# Reading a nanobody interface on a bacterial globin

The target is a globin domain-containing protein from Nitrospirota, and the sequence here may be just one domain of it. The binder is a nanobody that sits against a largely helical patch and its neighbouring loops.

Target sequence: MPIRDVIASYGRCCVHPAFFDRFYEIFLASDPVIRPMFARTNFAKQKALLREGVSMLLMHLEGKPVGTACLDRIAETHSPKRMNVTARLYELWITSLVKTIKEFDGECTPEVEAEWRRALHAGVHYLMMQGVKAA

Starting nanobody: QVQLQESGGGLVQPGGSLRLSCAASGSISSLFFMGWYRQAPGKQREQVATIFREGIAFYADSVKGRFTISRDNAKNTVYLQMNSLKPEDTAVYYCNAVSLEESYDDSASWGQGTQVTVSS

In silico complex, binder last:
Amino acid sequence: MPIRDVIASYGRCCVHPAFFDRFYEIFLASDPVIRPMFARTNFAKQKALLREGVSMLLMHLEGKPVGTACLDRIAETHSPKRMNVTARLYELWITSLVKTIKEFDGECTPEVEAEWRRALHAGVHYLMMQGVKAA
Amino acid sequence: QVQLQESGGGLVQPGGSLRLSCAASGSISSLFFMGWYRQAPGKQREQVATIFREGIAFYADSVKGRFTISRDNAKNTVYLQMNSLKPEDTAVYYCNAVSLEESYDDSASWGQGTQVTVSS
Repeated sequence: MPIRDVIASYGRCCVHPAFFDRFYEIFLASDPVIRPMFARTNFAKQKALLREGVSMLLMHLEGKPVGTACLDRIAETHSPKRMNVTARLYELWITSLVKTIKEFDGECTPEVEAEWRRALHAGVHYLMMQGVKAA
Repeated sequence: QVQLQESGGGLVQPGGSLRLSCAASGSISSLFFMGWYRQAPGKQREQVATIFREGIAFYADSVKGRFTISRDNAKNTVYLQMNSLKPEDTAVYYCNAVSLEESYDDSASWGQGTQVTVSS
């Protein structure tokens, strides 16, 4: 039940073309370390990757194998040998995404926000712990 | 970076309780999450419980409703309250932590482990 509320919220956000633009505006401003990491980024491509990544995270939490397979690939890409993604980056990512959701989802109650935070932390925990398994 | 020390393991009867502690050498407020893993003989290490800075916690299905993870930032300690213990909970329990400032693979800290044995 709670994951369905998050999925519905995501659908409401995604109908707005500016949703992912606003996310990156918030995220890049969240900490001085972030903007330089994206200096060579194609943001049209990056927004599409984020949209798909969040979709797959939610499918993973529903127990769907396609979501899990996608997160496994993301975890490998973010490993120290490839991107060296830090826990600080994930924390800022979660905070920025929730802030953006609250701006765009008029039905984002405190309960829906809490369910979003749980979902995003579960996904990030899965991503980070896949690196431990690969070692 | 941070050093972790577990305590509170021991021998307990089925249905009994234990409280594990994991003391950190530095402030746990700078850690993204801390958690507990366990490894039984001949098995892979498995996640038991994890707690993030904001207090959000996750549990393995096998322990939900029986185990509770908590933290005390003032004492730089994370606890695992284990109730209704079963023989299948017998394992070495390891505390771990992930720092905000480093990637997980490079910055993961692990304790040395504490033995929990659930037997008649």

Numbering runs sequentially along each chain, without an antibody scheme. At the site, the target offers charged Arg88 and Glu91, the rings of His121 and His125, and hydrophobic Met128, Met129 and Val132.

Every structure and every shift in binding described here is computed, not measured. Each mutant is compared with the parent sequence, meaning the best design up to that point.

## The CDR3 loop and its CDR2 neighbour

Problem: How does S99P rate for predicted binding?

Solution: Neutral, most likely. Serine and proline alike only graze the target's Ala87, and the binder's Ser103 loses its hydrogen bond to target Asn84. The parent sequence stays.

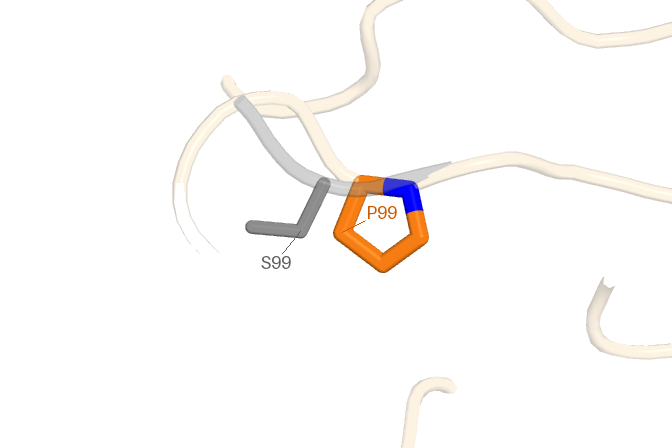
S99P, with no target residue near enough to draw; close-ups show old side chains in gray, new ones in orange and target residues in blue. Dashes in these pictures mark polar contacts in a single prediction; some don't hold up in repeat predictions, and the text doesn't count them.

Problem: Is F52N/E101Y a predicted gain or loss?

Solution: Seemingly a large loss. In the parent sequence, Phe52 lies against target His121 and His125, while Glu101 forms a salt bridge with target Arg88. The mutant gives up both ring and charge and has no reliable modelled pose, so the blame cannot be divided.

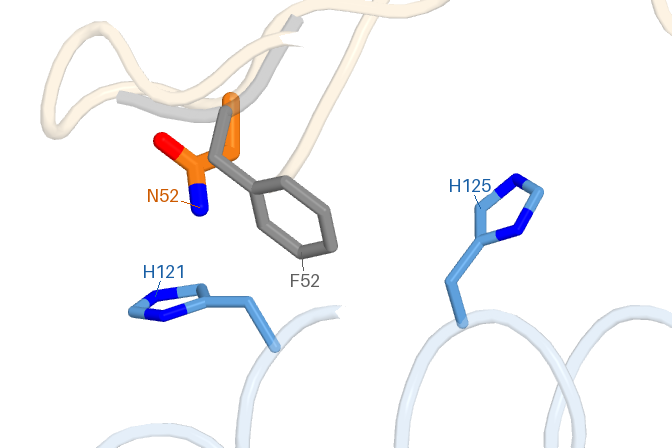
F52N laid onto the earlier design's pose, beside target His121 and His125.

Problem: What does L100V/E102D do to modelled binding?

Solution: It impairs it. Val100 keeps the backbone hydrogen bond to target Arg88 but loses leucine's packing against Ala87, Arg88 and Glu91. Asp102 adds a backbone bond to target Ala87, while the binder's Ser103 lets go of Asn84. Lost packing may matter, but neither change is tested alone.

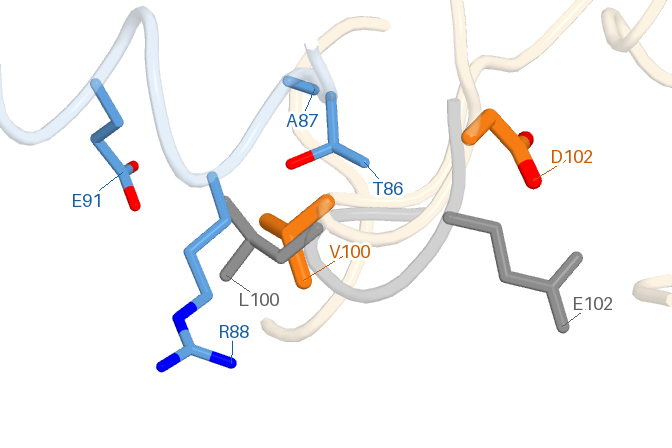
L100V/E102D near target Thr86, Ala87, Arg88 and Glu91.

## CDR2 and the Arg88–Glu91 patch

Problem: How is E54N/F58Q expected to bind compared with the parent sequence?

Solution: More tightly, by prediction, and it becomes the new parent sequence. Glu54 sits near the target's like-charged Glu91, whereas neutral Asn54 just brushes His121. Gln58 keeps phenylalanine's contact with target Ala122 but drops Arg118 and His121. Relief of repulsion is a plausible cause, though the changes come together.

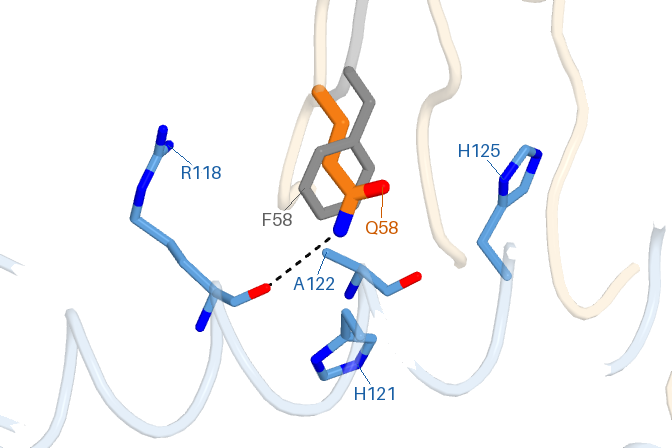
F58Q beside target Arg118, His121, Ala122 and His125.

Problem: Does L100R make a weaker predicted binder?

Solution: Yes, weaker. Arg100 keeps leucine's packing and backbone bond with target Arg88, and adds a backbone bond to Ala87 and a salt bridge to Glu91. It also puts a positive charge beside Arg88, which may outweigh those gains.

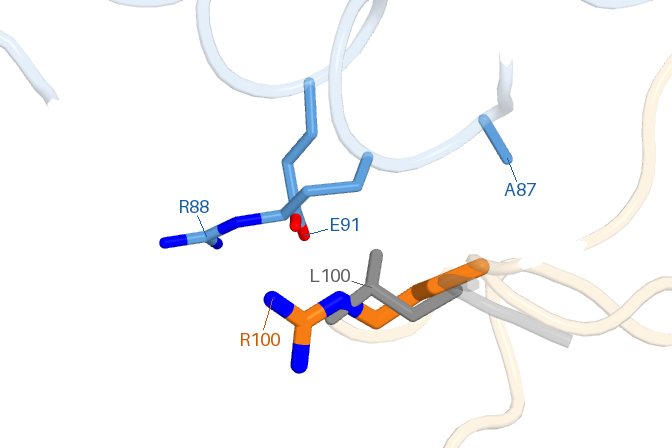
L100R among target Ala87, Arg88 and Glu91.

Problem: Would Q58P count as affinity maturation in the model?

Solution: No, predicted affinity erodes sharply. Proline touches target Ala122 as glutamine does, and neighbouring binder residues even gain contacts, so the contacts don't explain this. Proline lacks a backbone NH and may disturb the nanobody's strand.

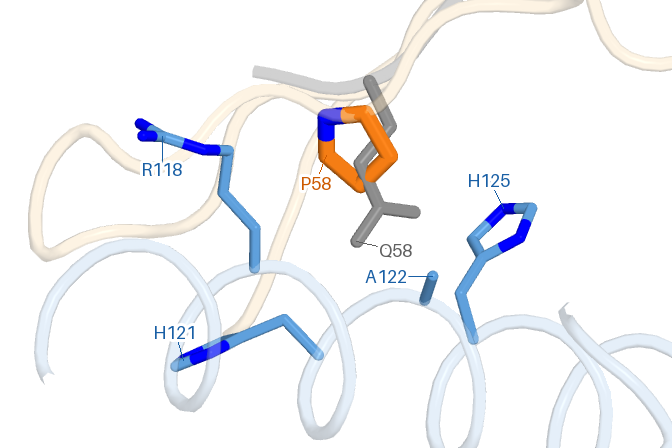
Q58P with target Arg118, His121, Ala122 and His125.

Problem: How should we rate T50R for predicted binding?

Solution: Very harmful, most likely. The binder's small Thr50 both nestles against target His125 and hydrogen-bonds to it. With arginine, no dependable pose emerges, suggesting that a long, charged side chain does not fit here.

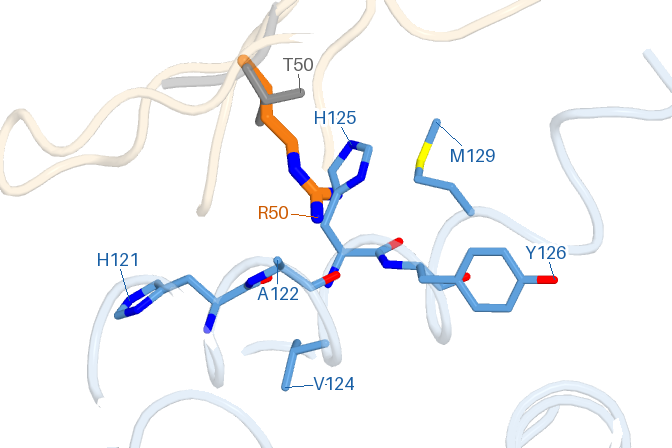
T50R laid onto the earlier design's pose, near target His121, Ala122, Val124, His125 and Met129.

Problem: Is N54L a gain or a loss in the prediction?

Solution: Seemingly a loss. Asparagine hardly reaches target His121, while leucine presses against Glu91. A greasy group may shield that carboxylate from water without offering it a polar partner.

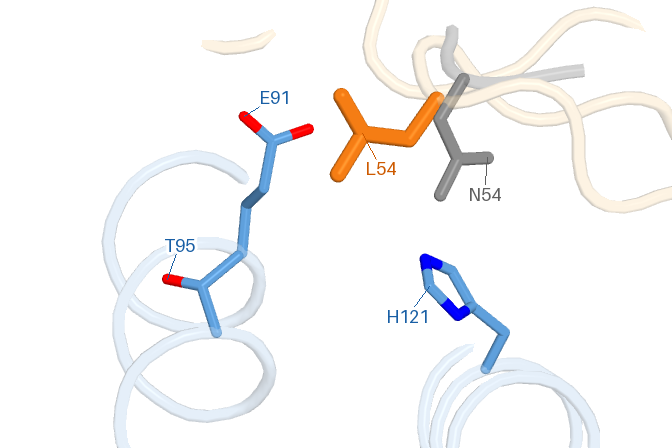
N54L near target Glu91, Thr95 and His121.

## CDR1 and the length of CDR3

Problem: What does F32S/L100I do to predicted binding?

Solution: It impairs it severely, leaving no trustworthy pose. The binder's Phe32 spans target Ala87, Tyr90, Glu91, Val124 and Met128, a surface serine is too small to cover. That loss is a natural suspect, but isoleucine also reshapes position 100 against target Arg88.

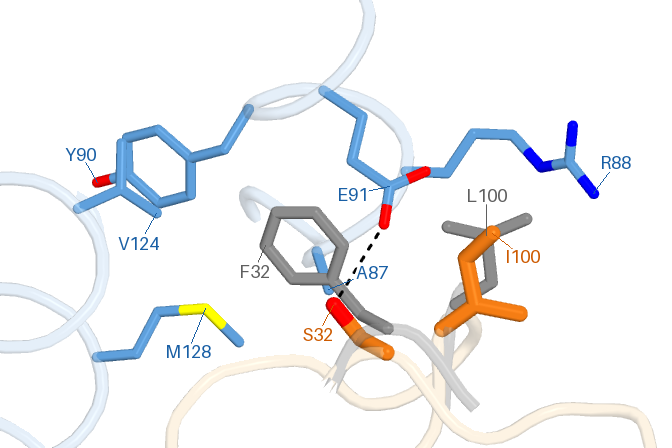
L100I/F32S with target Ala87, Arg88, Tyr90, Glu91, Val124 and Met128.

Problem: How does L100V/Y104I compare with the parent sequence in modelled binding?

Solution: It is predicted to bind about as well, and is not kept. This time Val100 retains both packing and backbone bonding with target Arg88. Ile104 trades tyrosine's contacts with target Pro80 and Gly131 for Ala75, His78 and Tyr90. Leucine at 100 therefore seems replaceable in some settings.

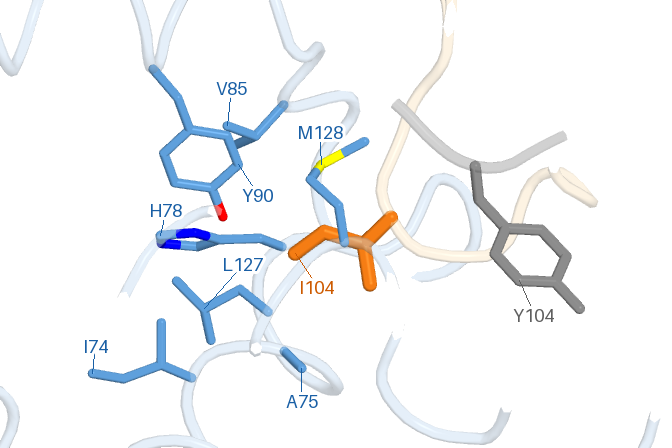
Y104I near target residues including Ala75, His78, Tyr90 and Met128.

Problem: Does L100G/E102D weaken predicted binding?

Solution: Yes, greatly. Gly100 loses leucine's packing and backbone bond with target Arg88 and merely skims the surface. Asp102 loses the parent sequence's backbone bond to target Ala87. Together, the changes appear to loosen this stretch of CDR3.

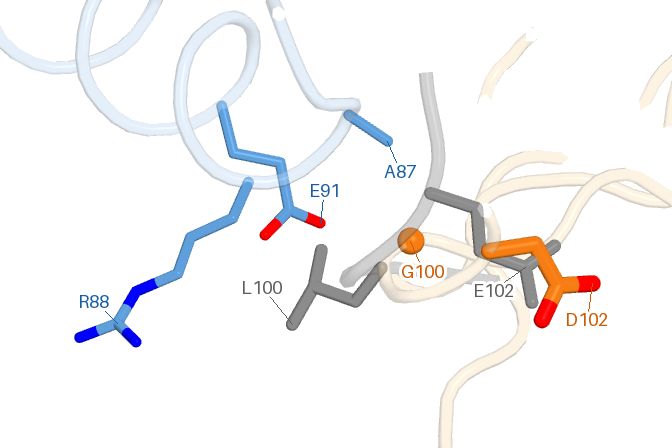
L100G/E102D beside target Ala87, Arg88 and Glu91.

## The CDR3 ends and the methionine patch

Problem: Would S99P/A108G be expected to mature affinity?

Solution: Yes, predicted affinity improves, and both changes enter the parent sequence. Position 99 still only grazes target Ala87, and neither alanine nor glycine at 108 makes steady contact. Elsewhere, the binder's Phe33 gains packing on Met128 and Tyr37 a hydrogen bond to His125, while Glu102 loses its bond to Ala87. The effect may work through loop shape. S99P alone looked neutral in an earlier background, but A108G is never isolated.

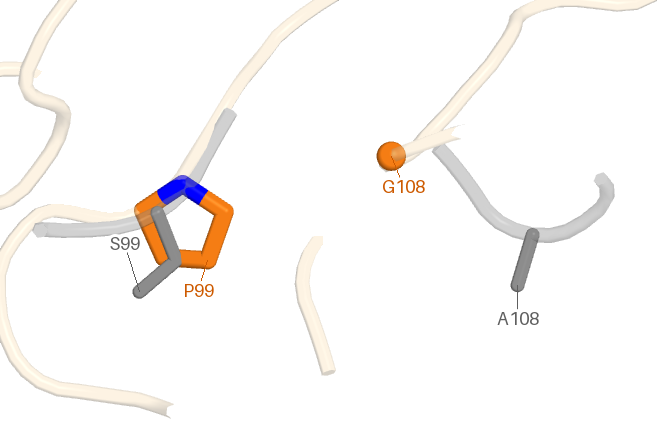
S99P/A108G, with no target residue close enough to draw.

Problem: How does S107G rate for modelled binding?

Solution: Beneficial, most likely, and it joins the parent sequence. Serine brushes target Val132, and glycine brushes both Val132 and Met129. So small a difference explains little; glycine may let the loop turn more comfortably.

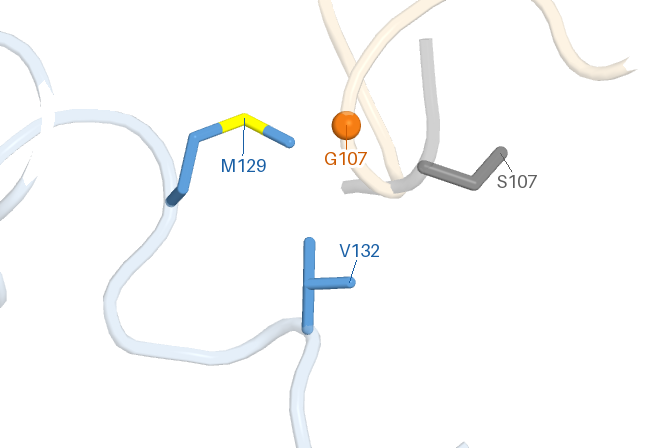
S107G beside target Met129 and Val132.

Problem: Is F52L/G107F a computed gain or loss?

Solution: Seemingly a heavy loss, with no credible pose. The mutant removes the ring resting on target His121 and adds bulk where glycine skims Met129 and Val132. Either could be responsible.

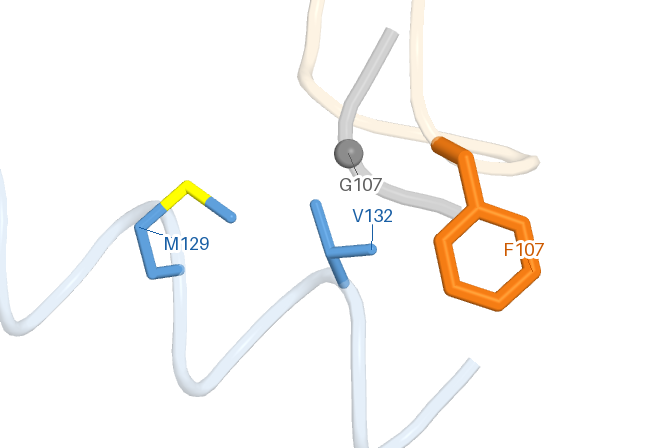
G107F next to target Met129 and Val132.

Problem: What does Y104V/G107A do to expected binding?

Solution: The model says it impairs it. Tyr104 lies against target Pro80, Thr86 and Met128; valine keeps Thr86, shifts to Val85 and Tyr90, and bonds to Val85's backbone. Ala107 now packs against target Met129, while the binder's Glu101 loses packing on Arg88. The loop seems to settle less favorably, through either change or both.

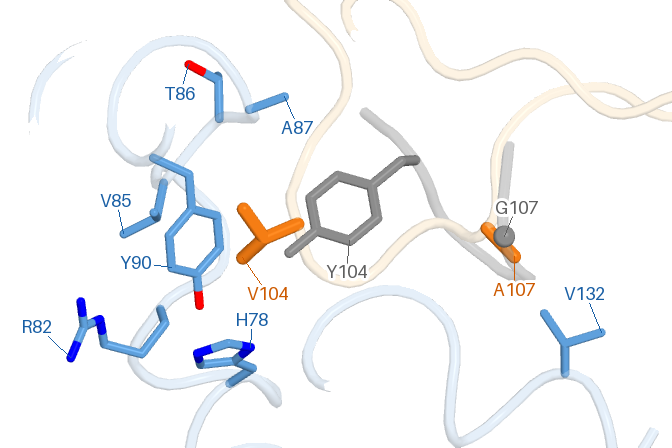
Y104V/G107A, with the old binder laid onto the new pose, near target residues including Val85, Thr86, Tyr90 and Val132.

Problem: How is F32I/Y104R predicted to bind relative to the parent sequence?

Solution: Far more weakly. Ile32 keeps target Ala87 but loses phenylalanine's reach to Glu91, Val124 and Met128. Arg104 leaves Pro80 and Thr86, gaining a salt bridge to target Glu76 and a hydrogen bond to Ala75's backbone. Those new bonds apparently cannot make up for replacing both rings.

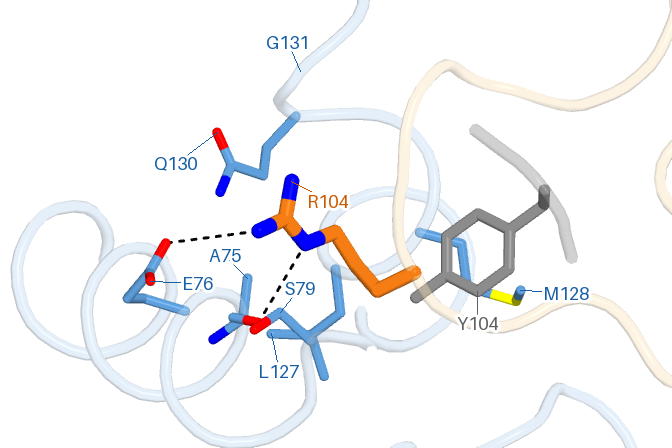
Y104R, with the old binder laid onto the new pose, near target residues including Ala75, Glu76, Leu127 and Met128.

## What this globin wants from a binder

The best design carries E54N/F58Q/S99P/S107G/A108G. It is predicted to bind far better than the start, with a confidently modelled interface.

Final nanobody: QVQLQESGGGLVQPGGSLRLSCAASGSISSLFFMGWYRQAPGKQREQVATIFRNGIAQYADSVKGRFTISRDNAKNTVYLQMNSLKPEDTAVYYCNAVPLEESYDDGGSWGQGTQVTVSS

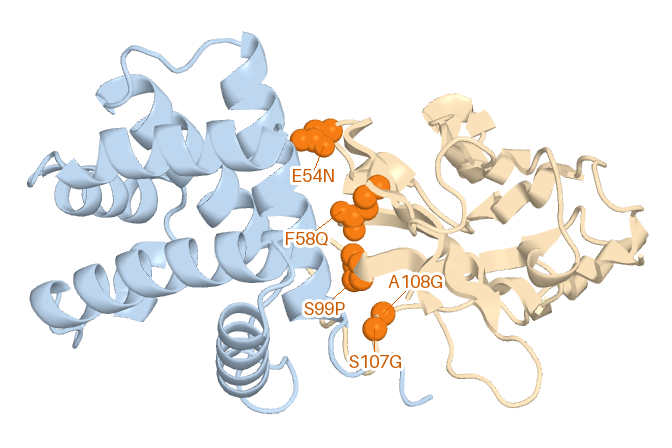
The final complex, with the target pale blue, the binder pale orange and side chains that differ from the start as orange spheres.

The predictions favor keeping the binder's aromatic core: Phe32 over target Val124 and Met128, Phe33 on His125 and the methionines, and Phe52 on His121. Every mutant replacing Phe32 or Phe52 fares badly, though always alongside another change. Target His125 takes hydrogen bonds from compact Thr50, Tyr37 and, in the final model, Gln58.

At the charged patch, the best model pairs binder Arg53 with target Glu91 and binder Glu101 with target Arg88. The predictions favor a neutral, polar residue at 54 and a medium-sized hydrophobic one at 100 that preserves the backbone bond to Arg88. Further along CDR3, they favor glycine at 107, with Pro99 and Gly108 as a pair, while Tyr104 looks more negotiable.

They disfavor arginine at 50 or 100, leucine at 54 and proline at 58. Extra contacts alone are a poor guide here, since even mutants with a new salt bridge can lose predicted affinity.